The target was a bacterial molybdopterin cofactor biosynthesis MoaD-related C-terminal domain-containing protein.

Target sequence: MCYQSEEVHAIPLWLLREYLKDLGGTADDEHTVVGEGWTAKLIQLRPKEVGSLRVGQVKVAFSGRSEAISQLRTQFHKKTIRAGA

Starting nanobody binder, numbered sequentially along the chain: QVQLVESGGGLVQPGGSLRLSCAASGFTFSDYTMNWVRQPPGKGLEWVSGIFPTDGFKTYADSVEGRFTIIRDNDKKMVYLQMTSLKTEDTAVYYCAREDKKYYFPFYGAIKVEGQGTQVTVSS

Predicted structure:
Amino acid sequence: MCYQSEEVHAIPLWLLREYLKDLGGTADDEHTVVGEGWTAKLIQLRPKEVGSLRVGQVKVAFSGRSEAISQLRTQFHKKTIRAGA
Amino acid sequence: QVQLVESGGGLVQPGGSLRLSCAASGFTFSDYTMNWVRQPPGKGLEWVSGIFPTDGFKTYADSVEGRFTIIRDNDKKMVYLQMTSLKTEDTAVYYCAREDKKYYFPFYGAIKVEGQGTQVTVSS
């Protein structure tokens, strides 16, 4: 059964792509990474304004097997957590 | 201005249970991933759990998987951490933290500790 989910991150698209590759993905193109049981699509969003700052946002759309996506999202979240936390 | 207030900590015996609470204000709570982090005595911050805003997807550190449950209530702007089967190594100050949405290299998606935390002590 095909499961779909999405996340939004304030992390550059190229770096999110590298994280997904580190987790076993292969880049099909600049915006798509494919791994065992999962596909992730990276979509550059319009910057969010927070006070006087413009904060970049990237949407990551996951699709694939439910267990594969659950395991991926857990490891991906660990990648997106900065040093010092 | 962002405020996160943790409560619910205490002294428990190994195997015991506690429920931590985090009251949030000063930002659009429903837009942010929320996390629990902890600081054991004499150590740095350790990420514990996170919960995503859109689909409520939950993530856990390996050391707490199966024992802790993170819960969010967007209407009340609350995050909870239900802890069970507590171990002495869970002793720490626990902080609720919001994802940081600022880009800067090499730090992205930083977890910023805002509150004073709540002490959890697990000892016989």
């Amino acid at each position: 059964m095909c499961y779909q989910s999405e996340e939004v991150h304030a992390i550059p698209l190229w770096l999110l792509r590298e994280y997904l590759k580190d987790l076993g993905g292969t880049a099909d193109d600049e915006h798509t990474v494919v791994g065992e049981g999962w596909t992730a699509k990276l979509i550059q969003l319009r910057p969010k304004e927070v006070g006087s700052l413009r904060v970049g946002q990237v949407k990551v759309a996951f699709s694939g097997r439910s267990e594969a996506i659950s395991q991926l999202r857990t490891q991906f979240h660990k990648k997106t957590i900065r040093a010092g936390a | 201005q962002v405020q996160l207030v943790e409560s619910g900590g205490g002294l428990v015996q190994p195997g015991g249970s506690l429920r931590l609470s985090c009251a949030a204000s000063g930002f659009t709570f429903s837009d942010y991933t929320m996390n629990w982090v902890r600081q054991p005595p004499g150590k740095g911050l350790e990420w514990v759990s996170g919960i995503f805003p859109t689909d409520g997807f939950k993530t856990y550190a390996d050391s707490v998987e199966g024992r802790f449950t993170i819960i969010r209530d967007n209407d009340k702007k609350m995050v909870y951490l239900q802890m069970t089967s507590l171990k002495t190594e869970d002793t720490a100050v626990y902080y609720c933290a919001r994802e940081d949405k600022k880009y800067y290299f090499p730090f992205y998606g930083a977890i910023k500790v805002e509150g004073q935390g709540t002490q959890v002590t697990v000892s016989s």

All structures and binding effects here are model predictions, and experiments might show otherwise.

The binder swap F57I reduced predicted binding relative to the starting design. F57 had rested against the target's helical residues S70 and R73, whereas the isoleucine variant could not be placed reliably on the target. A flat ring may cover this helix surface better than a smaller, branched side chain.

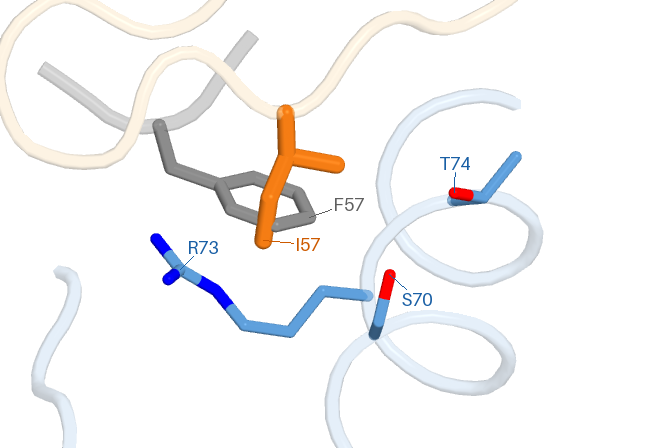
The F57I swap, with the old side chain in gray, the new one in orange and target residues S70, R73 and T74 in blue. Only one of the repeated predictions is pictured each time, with dashes for its possible hydrogen bonds; a bond that most other predictions lack is treated as absent in the text.

F52L+Y108I was also a poorer predicted binder than the starting design. Binder F52 had lain against target E7 and H77, and binder Y108 against the nonpolar target residues I11, P12 and L15. No dependable binding mode emerged for the variant. Loss of aromatic surface at either position could have been responsible.

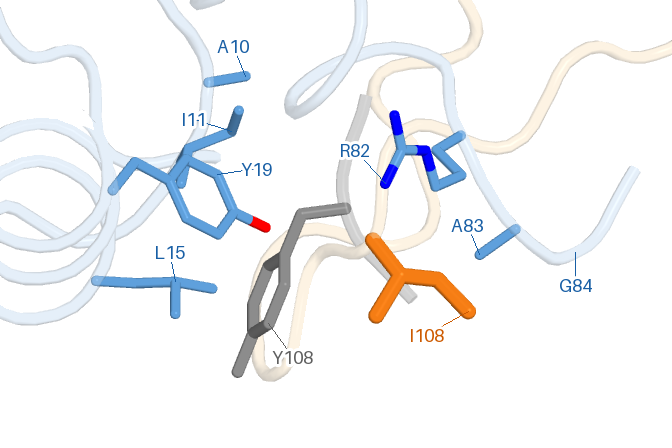
Y108I, shown with target residues including I11, L15, Y19 and R82.

With Y108W+A110D, the modelled interaction got weaker. The variant enlarged the ring facing target I11, P12 and L15 and put an acid where alanine had contacted target R82. Aspartate can pair with arginine, but the complex was too uncertain to show whether it did so here.

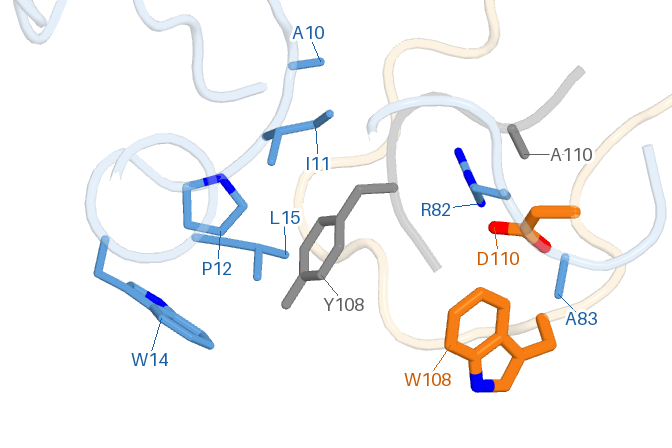
Y108W+A110D laid onto the earlier pose, with target I11, P12, L15 and R82.

K102E+F107L left predicted binding essentially unchanged, and the starting design remained the running best. Binder K102 had contacted target L53, while the glutamate lay against target V50. The marginal contact of binder F107 with target R82 disappeared, as did the packing of binder A110 on that arginine. Neither the lysine's charge nor the phenylalanine ring appeared essential.

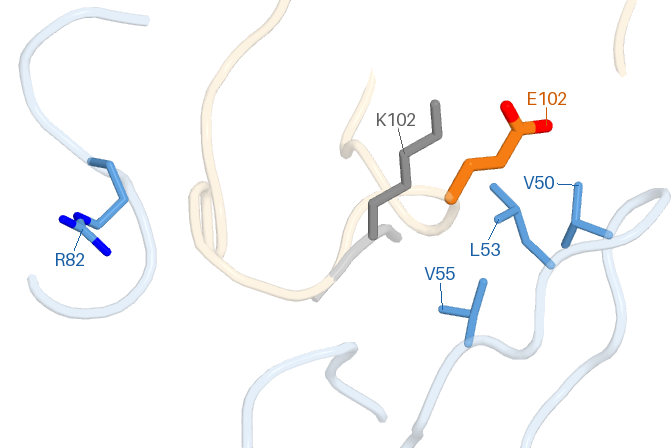
K102E with target V50, L53, V55 and R82.

D100I+I111L was predicted to bind more tightly and became the running best. Binder position 100 had no stable target contact before or after, and L111 only grazed target I81, against which I111 had packed. Elsewhere, binder E99 gained a hydrogen bond to target H77, while binder A110 loosened from target R82. The benefit may have been indirect, through an adjustment of the loop carrying E99, and could not be assigned to either swap.

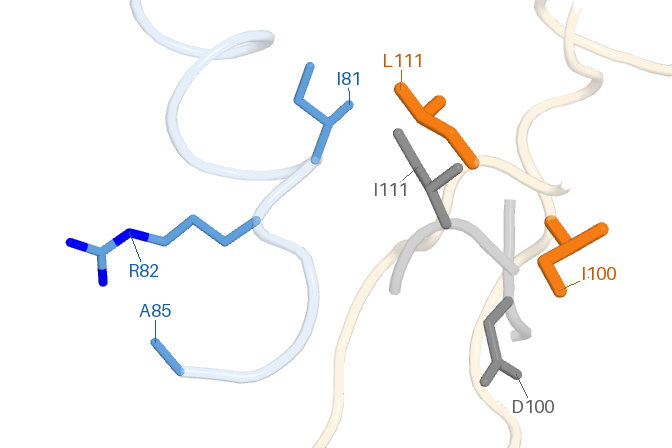
D100I+I111L with target I81, R82 and A85.

T33Q+F57D+F107W was predicted to be severely damaging. In the running best, binder T33 lay at the edge of target H77, F57 covered target S70 and R73, and F107 met target G84. The variant had no reliable placement. Removing the F57 ring was a plausible cause, given the earlier F57I result, although the two larger side chains may have contributed.

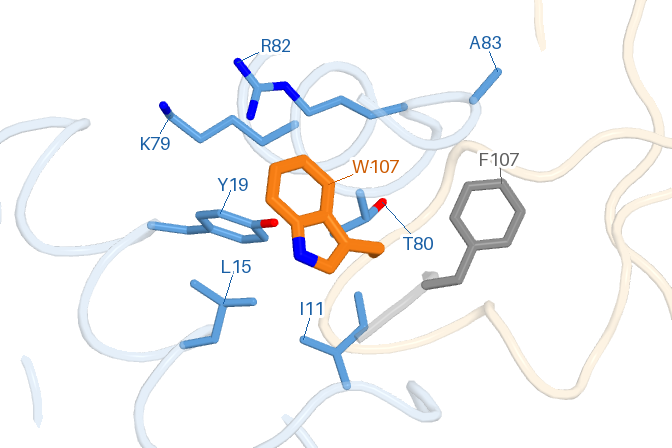
F107W laid onto the earlier pose, with target residues including L15, Y19, T80 and R82.

Predicted binding was also greatly reduced by K58N+F105A+G109R. Binder F105 had packed against target W14, while K58 had only brushed target T74, and G109 target T80 and I81. The new contacts could not be established. Losing a ring, or replacing a flexible loop glycine with a bulky arginine, might each have disturbed the fit.

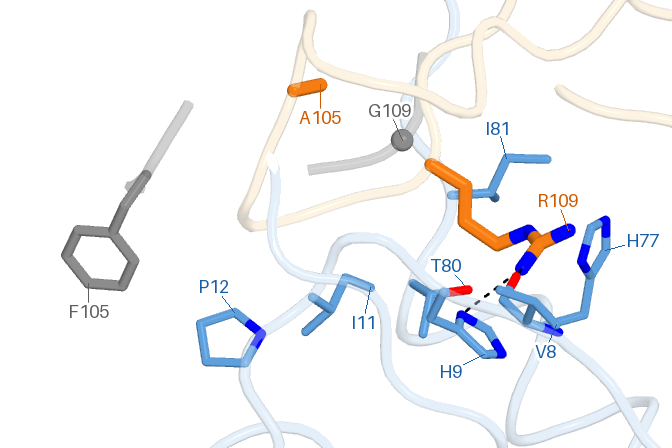
F105A+G109R with target residues including I11, P12, T80 and I81.

F57W+F107Y+Y108K was a much poorer predicted binder than the running best. It enlarged the ring against target S70 and R73, added a hydroxyl to the ring beside target G84, and introduced a charge where tyrosine had covered target I11, P12 and L15. Lysine would be expected to suit that nonpolar patch poorly, but no trustworthy structure was obtained to support this reading.

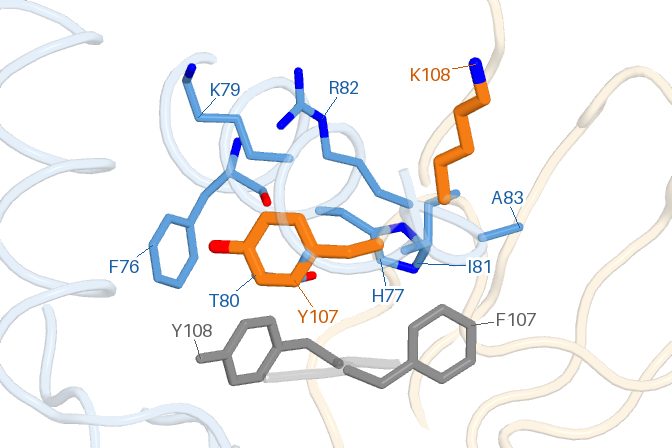
F107Y+Y108K laid onto the earlier pose, with target residues including T80, I81 and R82.

Y103R+F105Y was predicted to bind more weakly. Arginine preserved the contact of binder position 103 with target V55, but Y105 did not keep the packing that F105 had made with target W14. The hydrogen bond from binder E99 to target H77 also disappeared. Either loss could have accounted for the decline.

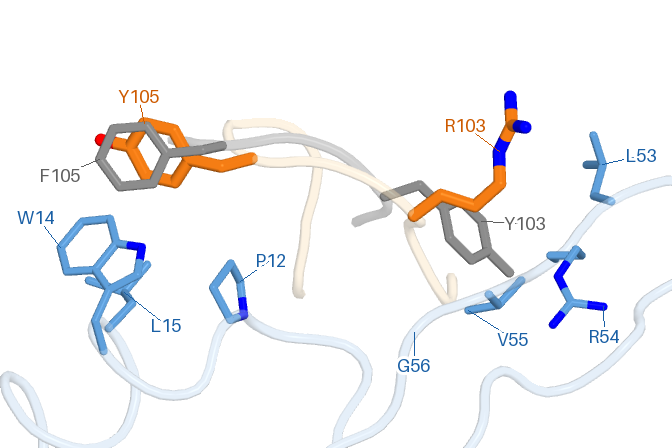
Y103R+F105Y, with the old binder laid onto the new pose, near target W14, L53 and V55.

The single swap K102A improved predicted binding and was carried forward. In the running best, the lysine had made only glancing contact with target A10 and V55, and alanine kept just the light touch on A10. No new contact explained the gain. A long, charged side chain may have carried a cost here while contributing little.

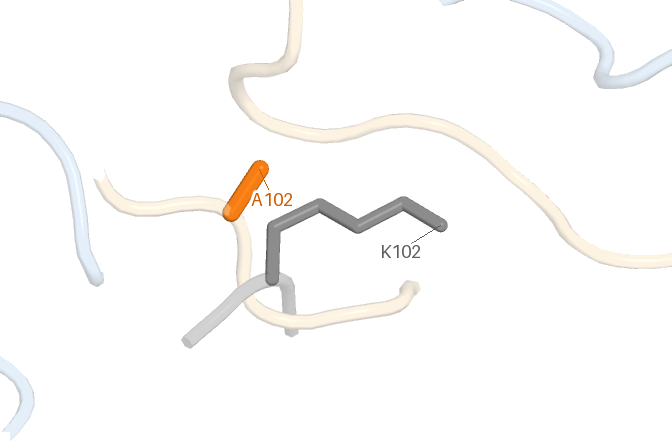
The K102A swap, with no target residue close enough to be drawn.

K101G+A110G made the modelled interaction stronger, giving a new running best. Binder G101 only skimmed target A10, where the lysine had packed, and the faint contact of position 110 moved from target R82 to I81. The binder shifted, bringing its I100, Y103 and Y104 against target V50, L15 and A10, respectively, while its Y108 left L15. The glycines may have let the loop settle so that neighbouring residues reached nonpolar surface.

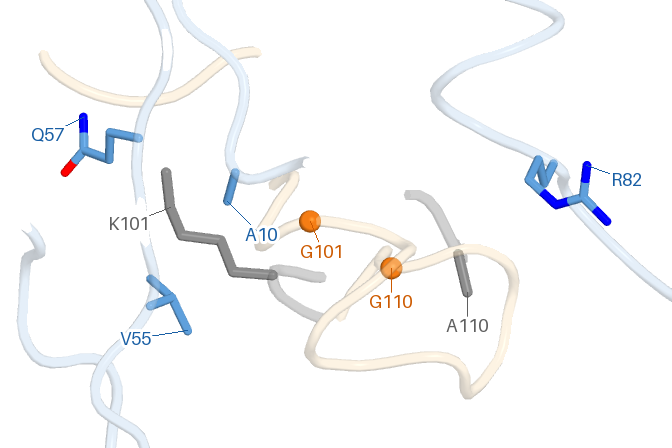
K101G+A110G with target A10, V55, Q57 and R82.

N35I+E99W sharply reduced predicted binding. Binder E99 had formed a hydrogen bond with target H77 and leaned on target I81, and binder N35 had lightly touched H77. The variant found no convincing orientation. Tryptophan cannot accept a hydrogen bond as glutamate does and may have been too large, although its effect was not separated from that of N35I.

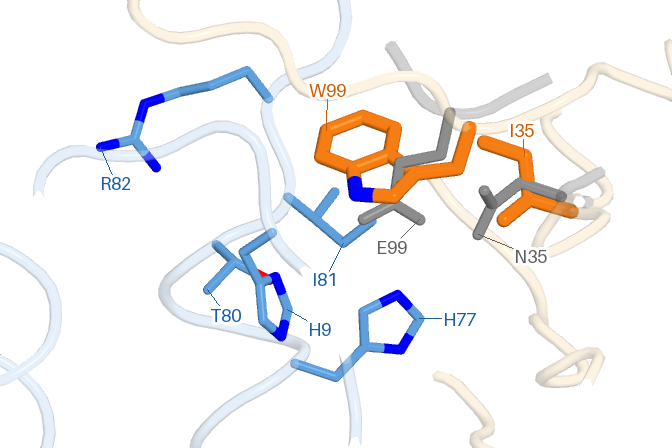
N35I+E99W with target H9, H77, T80, I81 and R82.

I100D+G101K+A102K, which restored the starting residues at these positions, was predicted to bind far more weakly. The binder moved, and its K101 again packed on target A10, with K102 only grazing target A10 and V55. Binder position 100 lost target V50, and Y103 lost target L15. This supported the idea that the stretch worked better as a hydrophobic residue followed by two small ones than as a run of charges.

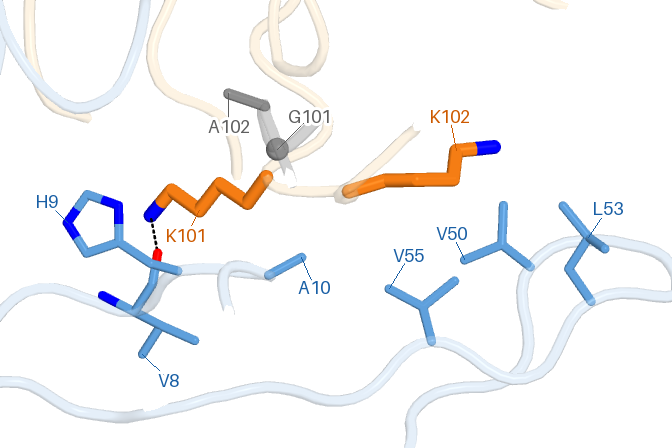
G101K+A102K, with the old binder laid onto the new pose, near target A10, V50 and V55.

T54E+F105Y+K112D was predicted to be advantageous and became the running best. Whereas binder T54 had scarcely reached target E6, E54 packed against target E7 and formed a hydrogen bond to the backbone of target V8. Binder position 105 stayed in marginal contact with target L53, and position 112 had no stable partner in either form. Binder Y103 and Y104 lost their packing on target L15 and P12, respectively. The new bond to the target strand seemed the likeliest source of the gain, though T54E was not tested alone.

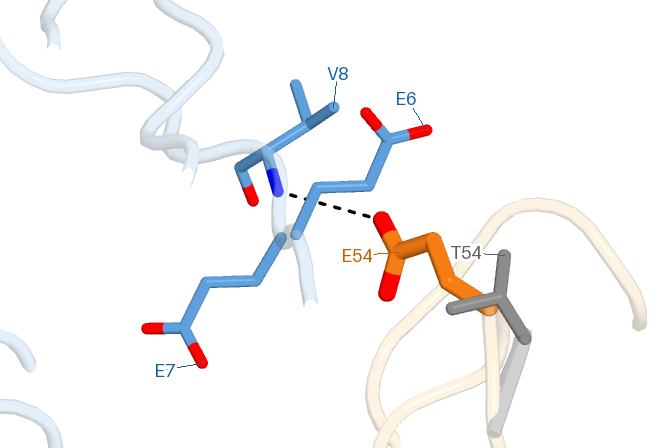
T54E with target E6, E7 and V8.

The modelled interaction got weaker with F52Y+Y103M+Y108I. Binder Y52 retained the packing on target E7, H9 and H77 and added a hydrogen bond to E7. Binder M103 contacted target P12 as the tyrosine had, and position 108 had no steady partner before or after. These contacts did not explain the decline, which occurred despite the added hydrogen bond.

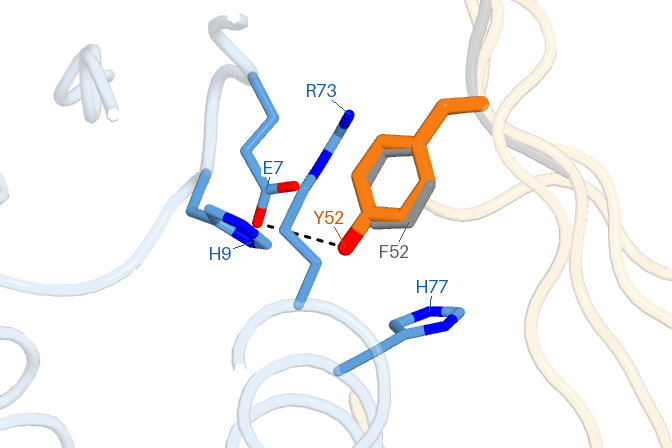
F52Y with target E7, H9, R73 and H77.

I100L+G110A gave a poorer predicted binder. Leucine lost the contact that isoleucine had made with target V50, while alanine, like glycine, only brushed target I81. Binder F52 left target H9, and binder Y104 lost its packing and backbone hydrogen bond at target G56. A new salt bridge from binder D31 to target K48 and packing of binder Y103 on target V55 and G56 apparently did not compensate. The loop seemed sensitive even to conservative changes in shape.

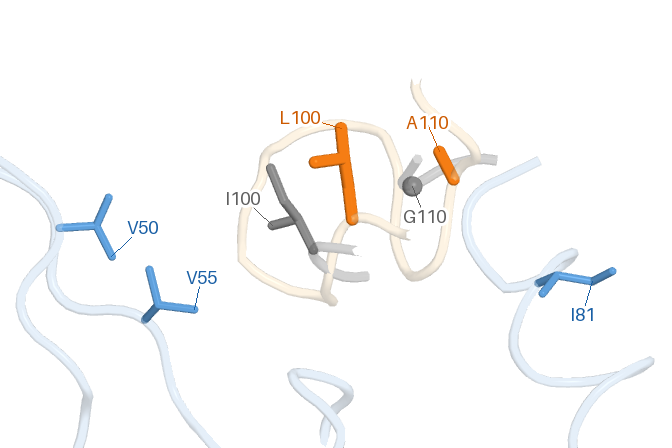
I100L+G110A with target V50, V55 and I81.

F52H alone was predicted to be highly damaging. The phenylalanine had spanned target strand residues E7 and H9 and the helical H77, and with histidine the binder could no longer be positioned with confidence. A smaller, more polar ring probably filled this site less well.

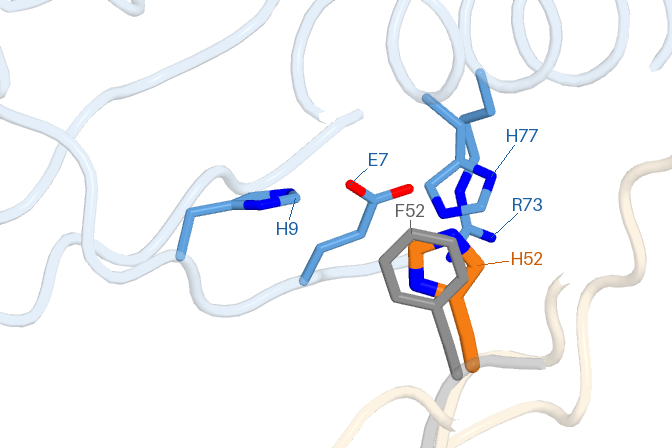
F52H with target E7, H9, R73 and H77.

With Y32E+N35H, predicted binding was greatly reduced. Binder E32 formed a salt bridge with target K48 in place of the tyrosine's packing, and H35 lightly touched target H77 and I81. Binder W47 lost target H77, T59 lost target T74, and Y104 lost its hydrogen bond to target G56. These losses may have outweighed both the salt bridge and the new packing of binder Y103 on target L15 and Y104 on target I11 and P12.

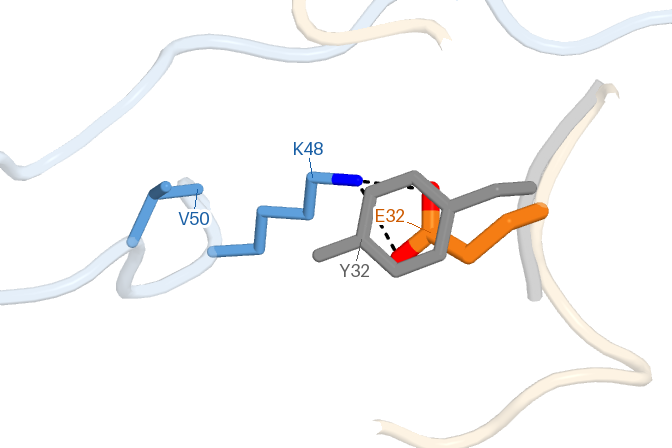
Y32E with target K48 and V50.

The best design overall carried T54E+D100I+K101G+K102A+F105Y+A110G+I111L+K112D. It was a far better predicted binder than the starting nanobody, and its interface was modelled with confidence.

Final sequence: QVQLVESGGGLVQPGGSLRLSCAASGFTFSDYTMNWVRQPPGKGLEWVSGIFPEDGFKTYADSVEGRFTIIRDNDKKMVYLQMTSLKTEDTAVYYCAREIGAYYYPFYGGLDVEGQGTQVTVSS

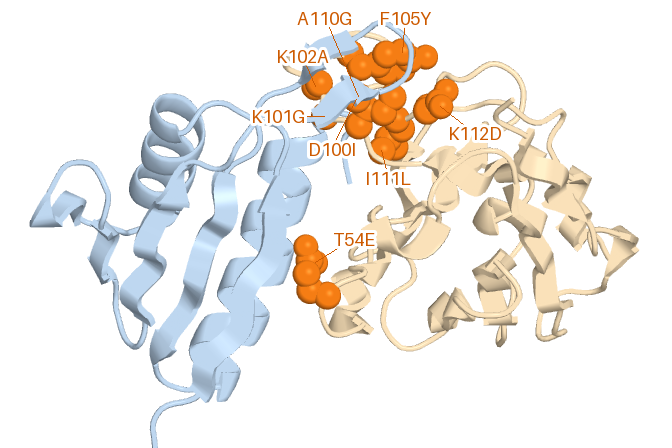
The whole final complex, with the target in pale blue, the binder in pale orange and side chains that differ from the start as orange spheres.

On the target's helix, the predictions favored aromatic packing accompanied by polar partners. Binder F57 covered target S70 and R73, W47 met target H77, K78 and I81, and F52 bridged target H77 and the strand bearing E7 and H9. Binder T59 and E99 formed hydrogen bonds to target H77, and the acids D55 and D62 paired with target R73 and K78, respectively. W47, D55, T59 and D62 were never varied, so their roles rested on the structure alone. Along the target's strands, binder E54 reached the backbone of target V8, and binder Y32 lay against target K48.

In the binder's long loop, the predictions favored isoleucine at 100 against target V50 and small residues at 101, 102 and 110. In this arrangement, binder Y103 met target P12 and Y104 engaged target A10, V55 and G56. The clearest swaps to avoid were histidine at 52 and isoleucine at 57, each predicted to be damaging alone, and no variant replacing either phenylalanine matched the running best. With less certainty about individual swaps, the predictions also disfavored a run of charges at 100 to 102, a bulky residue at 99 or 109, replacement of N35, and trading the Y32 ring for a salt bridge.